Side-chain choices for an antibody Fv against the SaV-like protein

SaV-like target: MKNEIQIDHPEHYQSDGIEVIDIIDNFNLNFNLGNSIKYILRADKKGNRKQDLQKALWYLNHELLKYNG

Starting Fv: VH: QVQLVQSGAEVKKPGASVKVSCKASGYTFTDHTIHWVRQAPGQGLEWMGYIYSRFDRVKYNEKFKGKATMTSDTSASTAYMELSSLRSDDTAVYYCARPADFGLTFLYWGQGTTVTVSS VL: DIVMTQSPSTLSASVGDRVTITCKASQSIDKGLAWYQQKPGKAPKLLISDADELESGVPSRFSGSGSGTEFTLTISSLQPDDFATYFCQQLYSTPWTFGQGTKLEIK

In silico complex, binder last:
Amino acid sequence: MKNEIQIDHPEHYQSDGIEVIDIIDNFNLNFNLGNSIKYILRADKKGNRKQDLQKALWYLNHELLKYNG
Amino acid sequence: QVQLVQSGAEVKKPGASVKVSCKASGYTFTDHTIHWVRQAPGQGLEWMGYIYSRFDRVKYNEKFKGKATMTSDTSASTAYMELSSLRSDDTAVYYCARPADFGLTFLYWGQGTTVTVSS
Amino acid sequence: DIVMTQSPSTLSASVGDRVTITCKASQSIDKGLAWYQQKPGKAPKLLISDADELESGVPSRFSGSGSGTEFTLTISSLQPDDFATYFCQQLYSTPWTFGQGTKLEIK
């Protein structure tokens, strides 16, 4: 008996989707914090993990610059 | 393939209401928000708000509170926007749109629904 | 609300030209800007996210730049398919707002 693998349903459509705008609104985040989270969530999904982590770090650092007195 | 298919054009008289539908396919409907954007004739785009069916959450652009009511039917993978007390300046094309995965920008758009309000 | 102002309102150009469209925000929006292309009777098409991130499937002749209050969309060598109206959108804070559009016409 042969086992056959069905590949007609991409994994992206089966995920426990998390919508960035809802995170931002539900936690009252600003743009930089929202984008930091966005790139963290993308990091394992878009095939360029290092670049996405670097972008997340950029937004977090950019936010920190706003707190200098 | 993500698709958003909207209901057909509507011609209405002032004071009436209209309900525009947006049927989604190609993804899990409850995983993403549906946003509504309008475009008056010869003009730019205005964001009206979103519905997130997973939690029955709706956020309105303050400009459209009281005019627009956003709902959804998760069993039909369909979002709705009802416009009440129609006026001639509600004449526009109304789009539904969905953000890119893990993003804020609108990658997927419905074809638009023209609503014409005239006496 | 954050006001987005595009310039020019209309741009006449020839195939092969390099064109630049500008979008100015009424306050800093960091890199929270998208560019869309729209042809008559069609929905907008996403070109660029986060000021400079080209969407998959968009020709590489399109590029975006800017941060803060000034942003540009550049088409390095204009093609016949590029004659359309272009909109910027800020996604820094709700309500999301769009520029008034720039119509790119054949000269």

Numbering is sequential along each chain, and binder residues are marked VH or VL. The site was mostly helical. VH faced target Glu19, Asp22 and Asp25, along with hydrophobic Val20, Ile21 and Ile24. VL faced target aromatics Phe31 and Trp58 and basic Lys38, Arg42 and Lys55. All structures and effects here come from computational prediction, not measurement.

1. With VH Asp31His and VL Trp96Leu, predicted binding weakened. VH Asp31 had hydrogen-bonded to the backbone of target Gly17, and VL Trp96 had rested against target Ile21. The variant could not be placed reliably, so its contacts are unknown, and neither edit can be blamed alone.

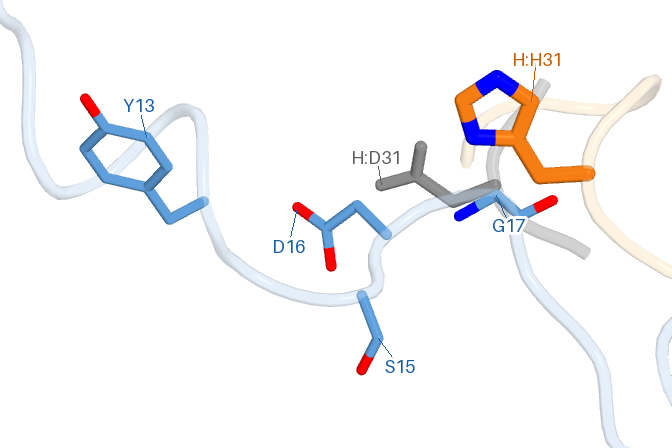
VH Asp31His near target Asp16 and Gly17, with the old side chain gray, the new one orange and target residues blue. Throughout, dashed lines are the polar contacts of just the one model drawn; some don't hold up in repeat predictions, and the text doesn't count them.

2. The VH Phe102Pro variant probably bound less strongly, going by the prediction. This CDR-H3 ring had covered target Leu41, Arg42 and Lys45. No dependable pose emerged for the variant, but proline may have both removed packing surface and constrained the loop.

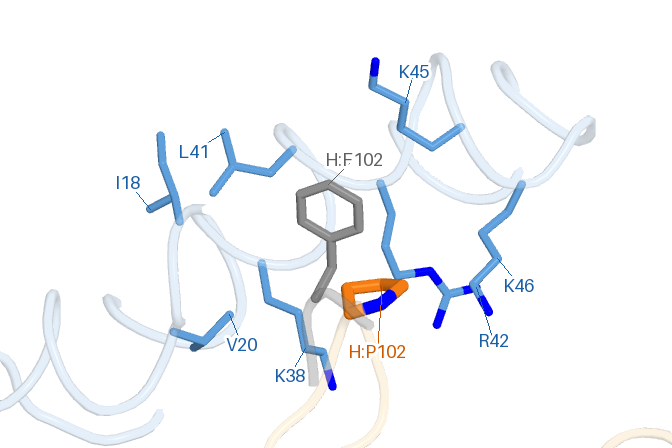
VH Phe102Pro laid onto the parent's pose, near target Leu41, Arg42 and Lys45.

3. For VH Tyr52Ser, the predicted outcome was a large gain of affinity. The CDR-H2 tyrosine had leaned on target Glu19 and Asp22, whereas serine hydrogen-bonded to Asp22. VH Phe55 also gained packing with target Asp22 and Asn26, and VH Arg57 with target Asp25. The smaller residue plausibly let its neighbors settle against the helix. This became the parent sequence.

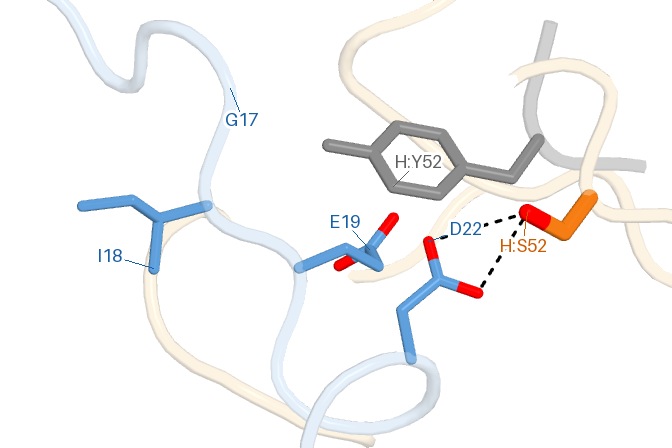
VH Tyr52Ser beside target Glu19 and Asp22.

4. Binding was modelled for VL Gly32Ser, and the result was rough parity with the parent sequence. Glycine had only grazed target Phe31, while serine hydrogen-bonded to target Asn35. VL Asp30 gained contact with target Trp58 but lost hydrogen bonds to target Asn32 and His62, so the changes may have cancelled. The edit was not kept.

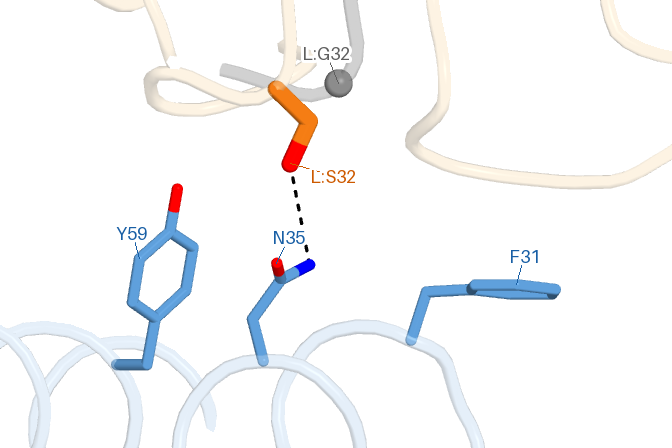
VL Gly32Ser near target Phe31 and Asn35.

5. As a result of VH His32Tyr and VH Lys59Arg, computed affinity decreased. Tyrosine stayed against target Glu19 but lacked histidine's hydrogen bond. Arginine hardly reached target Asp25, where lysine had formed a salt bridge, so conserving charge did not conserve the interaction. VH Phe55 also left target Asn26. Either edit could have been responsible.

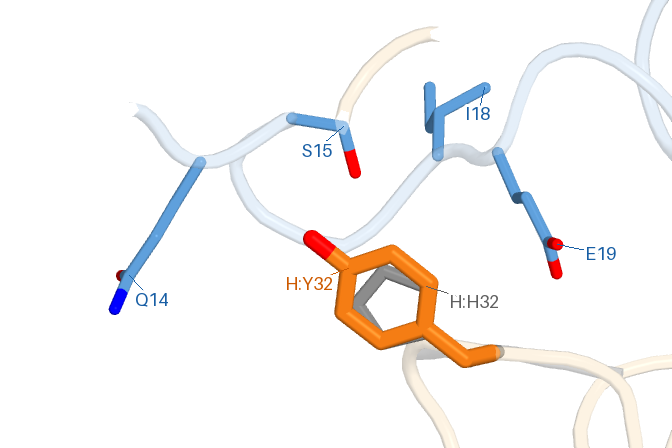
VH His32Tyr near target Ile18 and Glu19.

6. With VH Phe102Val, predicted binding held about steady. Valine retained packing with target Leu41 and Arg42 but gave up Lys45, and VL Asp30 lost its hydrogen bond to target Asn32. A smaller hydrophobe apparently sufficed here, though the parent sequence kept phenylalanine.

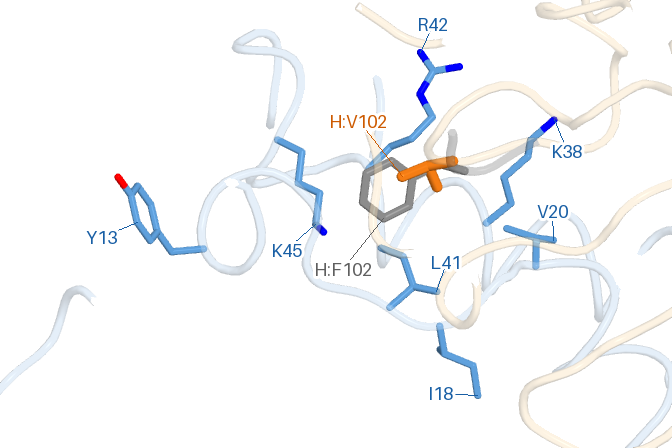
VH Phe102Val beside target Leu41, Arg42 and Lys45.

7. The VH Gly103Phe variant was predicted to bind less strongly. Glycine had brushed target Val20 and Lys38, and the ring added only a glancing contact with target Tyr39. Those contacts do not explain the loss, although a rigid aromatic may have fitted CDR-H3 poorly.

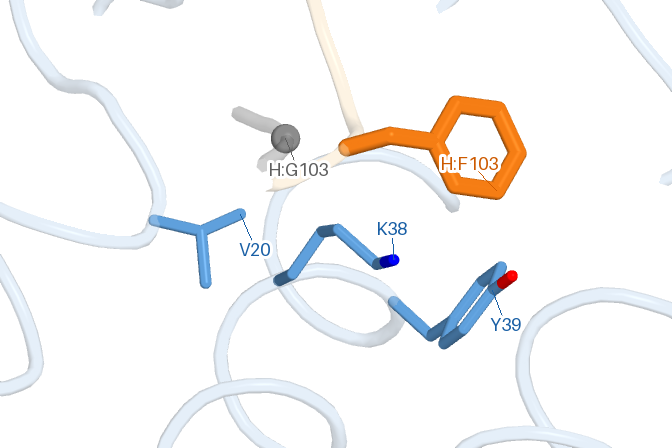
VH Gly103Phe near target Val20, Lys38 and Tyr39.

8. For VH Ser52Tyr with VL Lys31Trp, the predicted outcome was a loss of affinity. Tryptophan lay against target Trp58, as lysine had. The restored tyrosine traded serine's hydrogen bond to target Asp22 for packing and a bond to the target Gly17 backbone. VH Phe55 and Arg57 lost the packing gained in trial 3, which points toward the tyrosine without clearing the tryptophan.

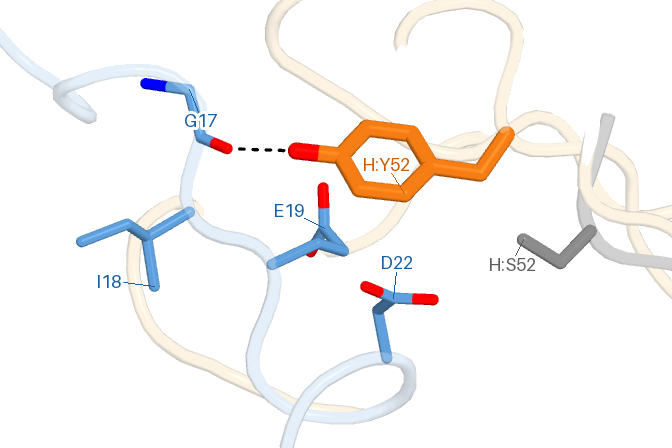
VH Ser52Tyr beside target Gly17, Glu19 and Asp22.

9. Binding was modelled for VL Gly32Asp with VL Glu53Pro, and the result was a large loss relative to the parent sequence. The CDR-L2 glutamate had formed salt bridges with target Arg42 and Lys55 and a hydrogen bond with target Tyr39. Neither new residue held a stable contact. The pose shifted, costing VH Arg57 its polar links to target Asp22 and Asn26, and VH Leu104 its contact with target Ile24. Losing the glutamate's charge pairs plausibly mattered, but the edits were not separated.

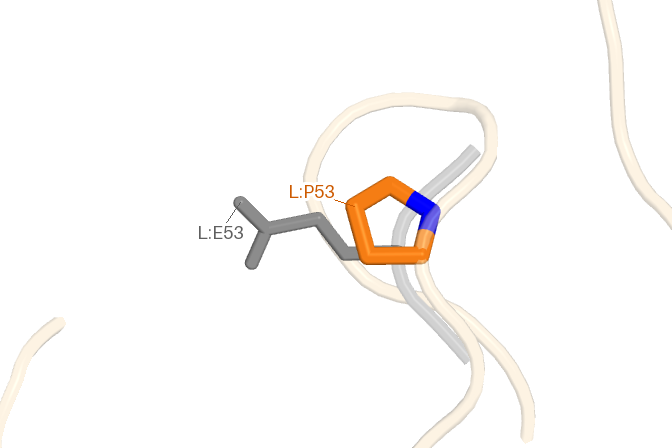
VL Glu53Pro, with the parent laid onto the new pose and no target residue near enough to draw.

10. As a result of VH Gly103Tyr, expected affinity decreased. Like glycine, tyrosine only skimmed target Val20 and Lys38, while VH Arg54 lost contact with target Gly17. Together with trial 7, this suggests that an aromatic ring found no useful pocket here.

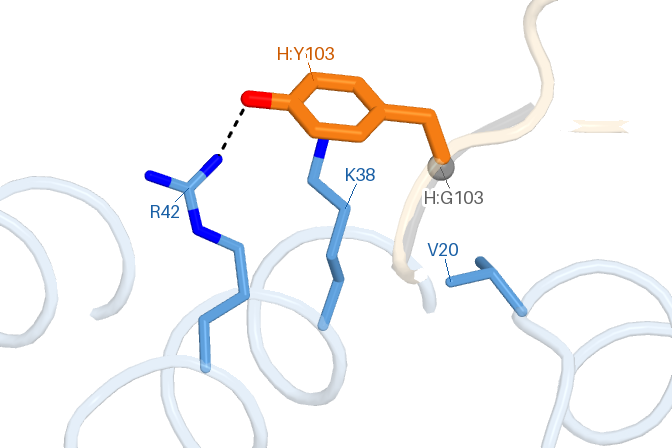
VH Gly103Tyr near target Val20, Lys38 and Arg42.

11. With VH Leu104Phe, modelled binding stayed about level. Both side chains covered target Val20, Ile21 and Ile24, though only leucine also reached target Phe31. VH Pro99 replaced VH Thr33 against target Ile21, and VL Asp30 lost its bond to target Asn32. The patch seemed to accept either hydrophobe, and leucine stayed.

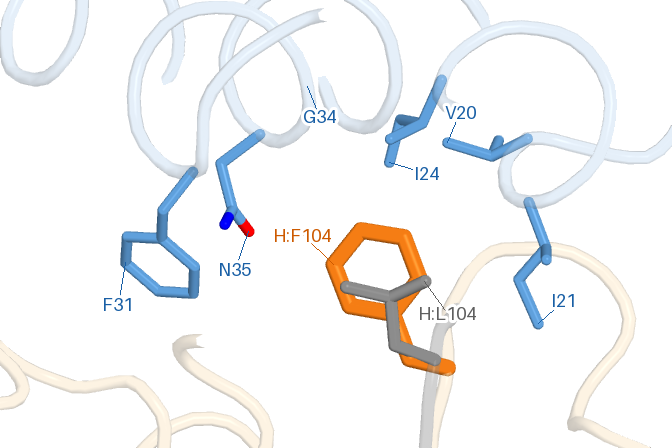
VH Leu104Phe beside target Val20, Ile21 and Ile24.

12. The variant with VH Pro99Asn and VH Gly103Pro was expected to bind less strongly. Asparagine kept the packing against target Glu19 and added a hydrogen bond, but VH His32 lost its own bond to that residue. The new proline just grazed target Lys38. Exchanging hydrogen bonds may have gained little, while relocating a proline may have strained CDR-H3.

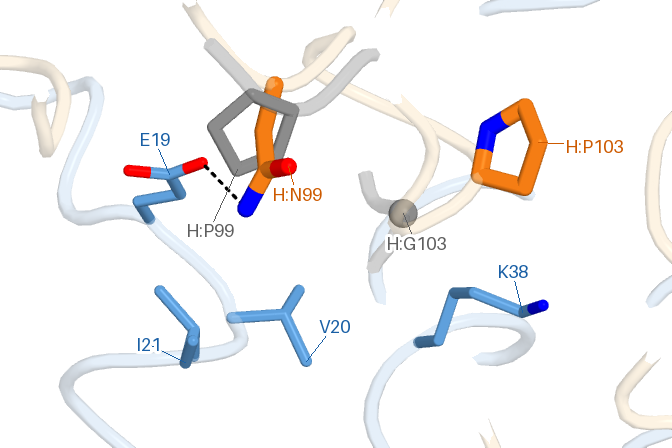
VH Pro99Asn and Gly103Pro near target Glu19, Val20 and Lys38.

13. For VH Pro99Leu with VH Gly103Gln, the predicted outcome was a gain of affinity. Leucine kept proline's contact with target Glu19 and extended to target Ile21, while glutamine only brushed target Lys38 and Arg42. Added hydrophobic packing is a reasonable explanation, but neither edit was tried alone. Both entered the parent sequence.

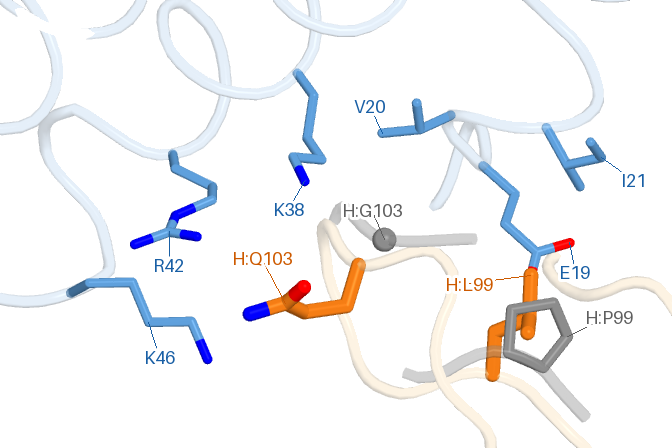
VH Pro99Leu and Gly103Gln near target Glu19, Ile21, Lys38 and Arg42.

14. Binding was computed for VH Arg54Lys with VL Tyr92Phe, and the result was near parity with the parent sequence. Arginine had rested on target Ile18, whereas lysine hydrogen-bonded to the target Gly17 backbone. Phenylalanine preserved tyrosine's packing with target Phe31, suggesting that the hydroxyl was dispensable. Neither edit was kept.

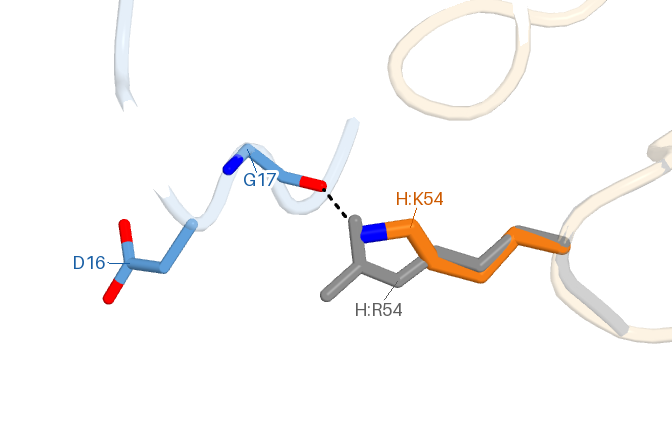
VH Arg54Lys near target Asp16 and Gly17, with the parent laid onto the new pose.

15. After VH Arg54Lys alone, predicted affinity roughly held. Packing moved from target Ile18 to Gly17, this time without the hydrogen bond. Either long, basic side chain appeared acceptable beside this target loop, and arginine remained.

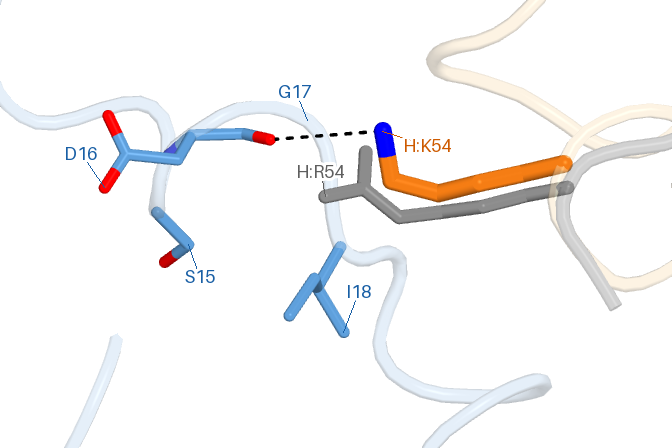
VH Arg54Lys beside target Gly17 and Ile18.

16. With VL Asp30Ile, predicted binding improved. In the current parent, this CDR-L1 aspartate had contacted only target Phe31, with none of its earlier polar bonds. Isoleucine reached target Phe31, Trp58 and His62. A branched hydrophobe presumably suited these rings better than a carboxylate, which is costly to strip of water. The edit was carried forward.

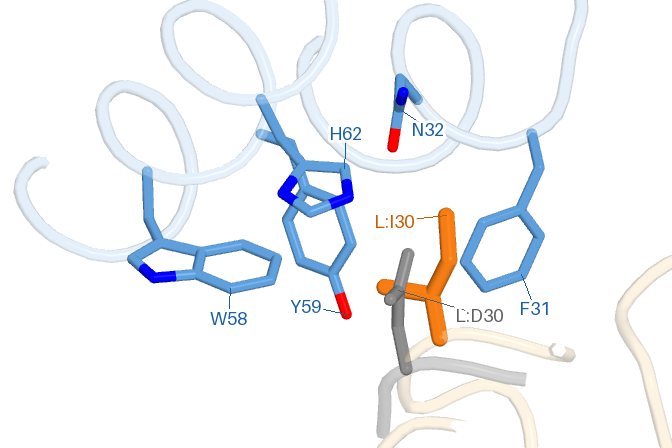
VL Asp30Ile beside target Phe31, Trp58 and His62.

17. The VL Lys31His variant was predicted to bind about as strongly. Lysine had lightly touched target Phe31 and Tyr59, whereas histidine met target Trp58 and hydrogen-bonded to Tyr59. However, VL Ile30 lost target His62, and VL Glu53 lost its bond to target Tyr39, perhaps offsetting the new contacts. Lysine stayed.

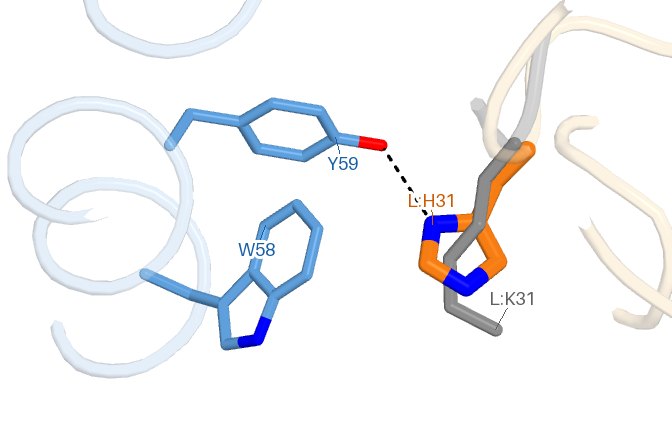
VL Lys31His beside target Trp58 and Tyr59.

The best design came from trial 16 and carried VH Tyr52Ser, VH Pro99Leu, VH Gly103Gln and VL Asp30Ile. Its interface was modelled confidently, and its predicted binding was far better than the starting Fv's.

Final Fv: VH: QVQLVQSGAEVKKPGASVKVSCKASGYTFTDHTIHWVRQAPGQGLEWMGYISSRFDRVKYNEKFKGKATMTSDTSASTAYMELSSLRSDDTAVYYCARLADFQLTFLYWGQGTTVTVSS VL: DIVMTQSPSTLSASVGDRVTITCKASQSIIKGLAWYQQKPGKAPKLLISDADELESGVPSRFSGSGSGTEFTLTISSLQPDDFATYFCQQLYSTPWTFGQGTKLEIK

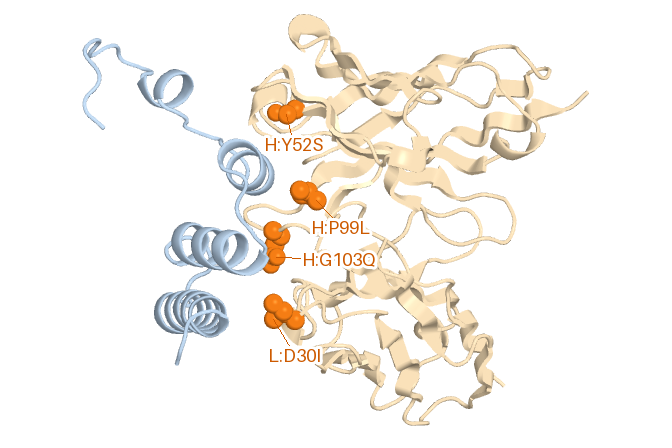
The final complex, with the target pale blue, the binder pale orange and side chains that differ from the start as orange spheres.

Overall, the predictions favored polar partners along the target's acidic stretch: VH His32 and Thr33 for Glu19, VH Ser52 and Arg57 for Asp22, and VH Tyr50 and Lys59 for Asp25. The clearest preference was for small, polar serine over tyrosine at VH 52, apparently leaving room for VH Phe55 to pack. Acidic VL Asp50 and Glu53 complemented target Lys38, Arg42 and Lys55, although many of these pairings were never tested individually.

Elsewhere they favored hydrophobic side chains: VH Leu99, VH Leu104 and VL Trp96 around target Ile21, VL Ile30 and an aromatic VL 92 against target Phe31, and phenylalanine or valine at VH 102 against target Leu41. They argued against proline at VH 102 and aromatics at VH 103. Less directly, the paired edits cautioned against giving up the hydrogen bond from VH His32 or the salt bridges from VH Lys59 and VL Glu53.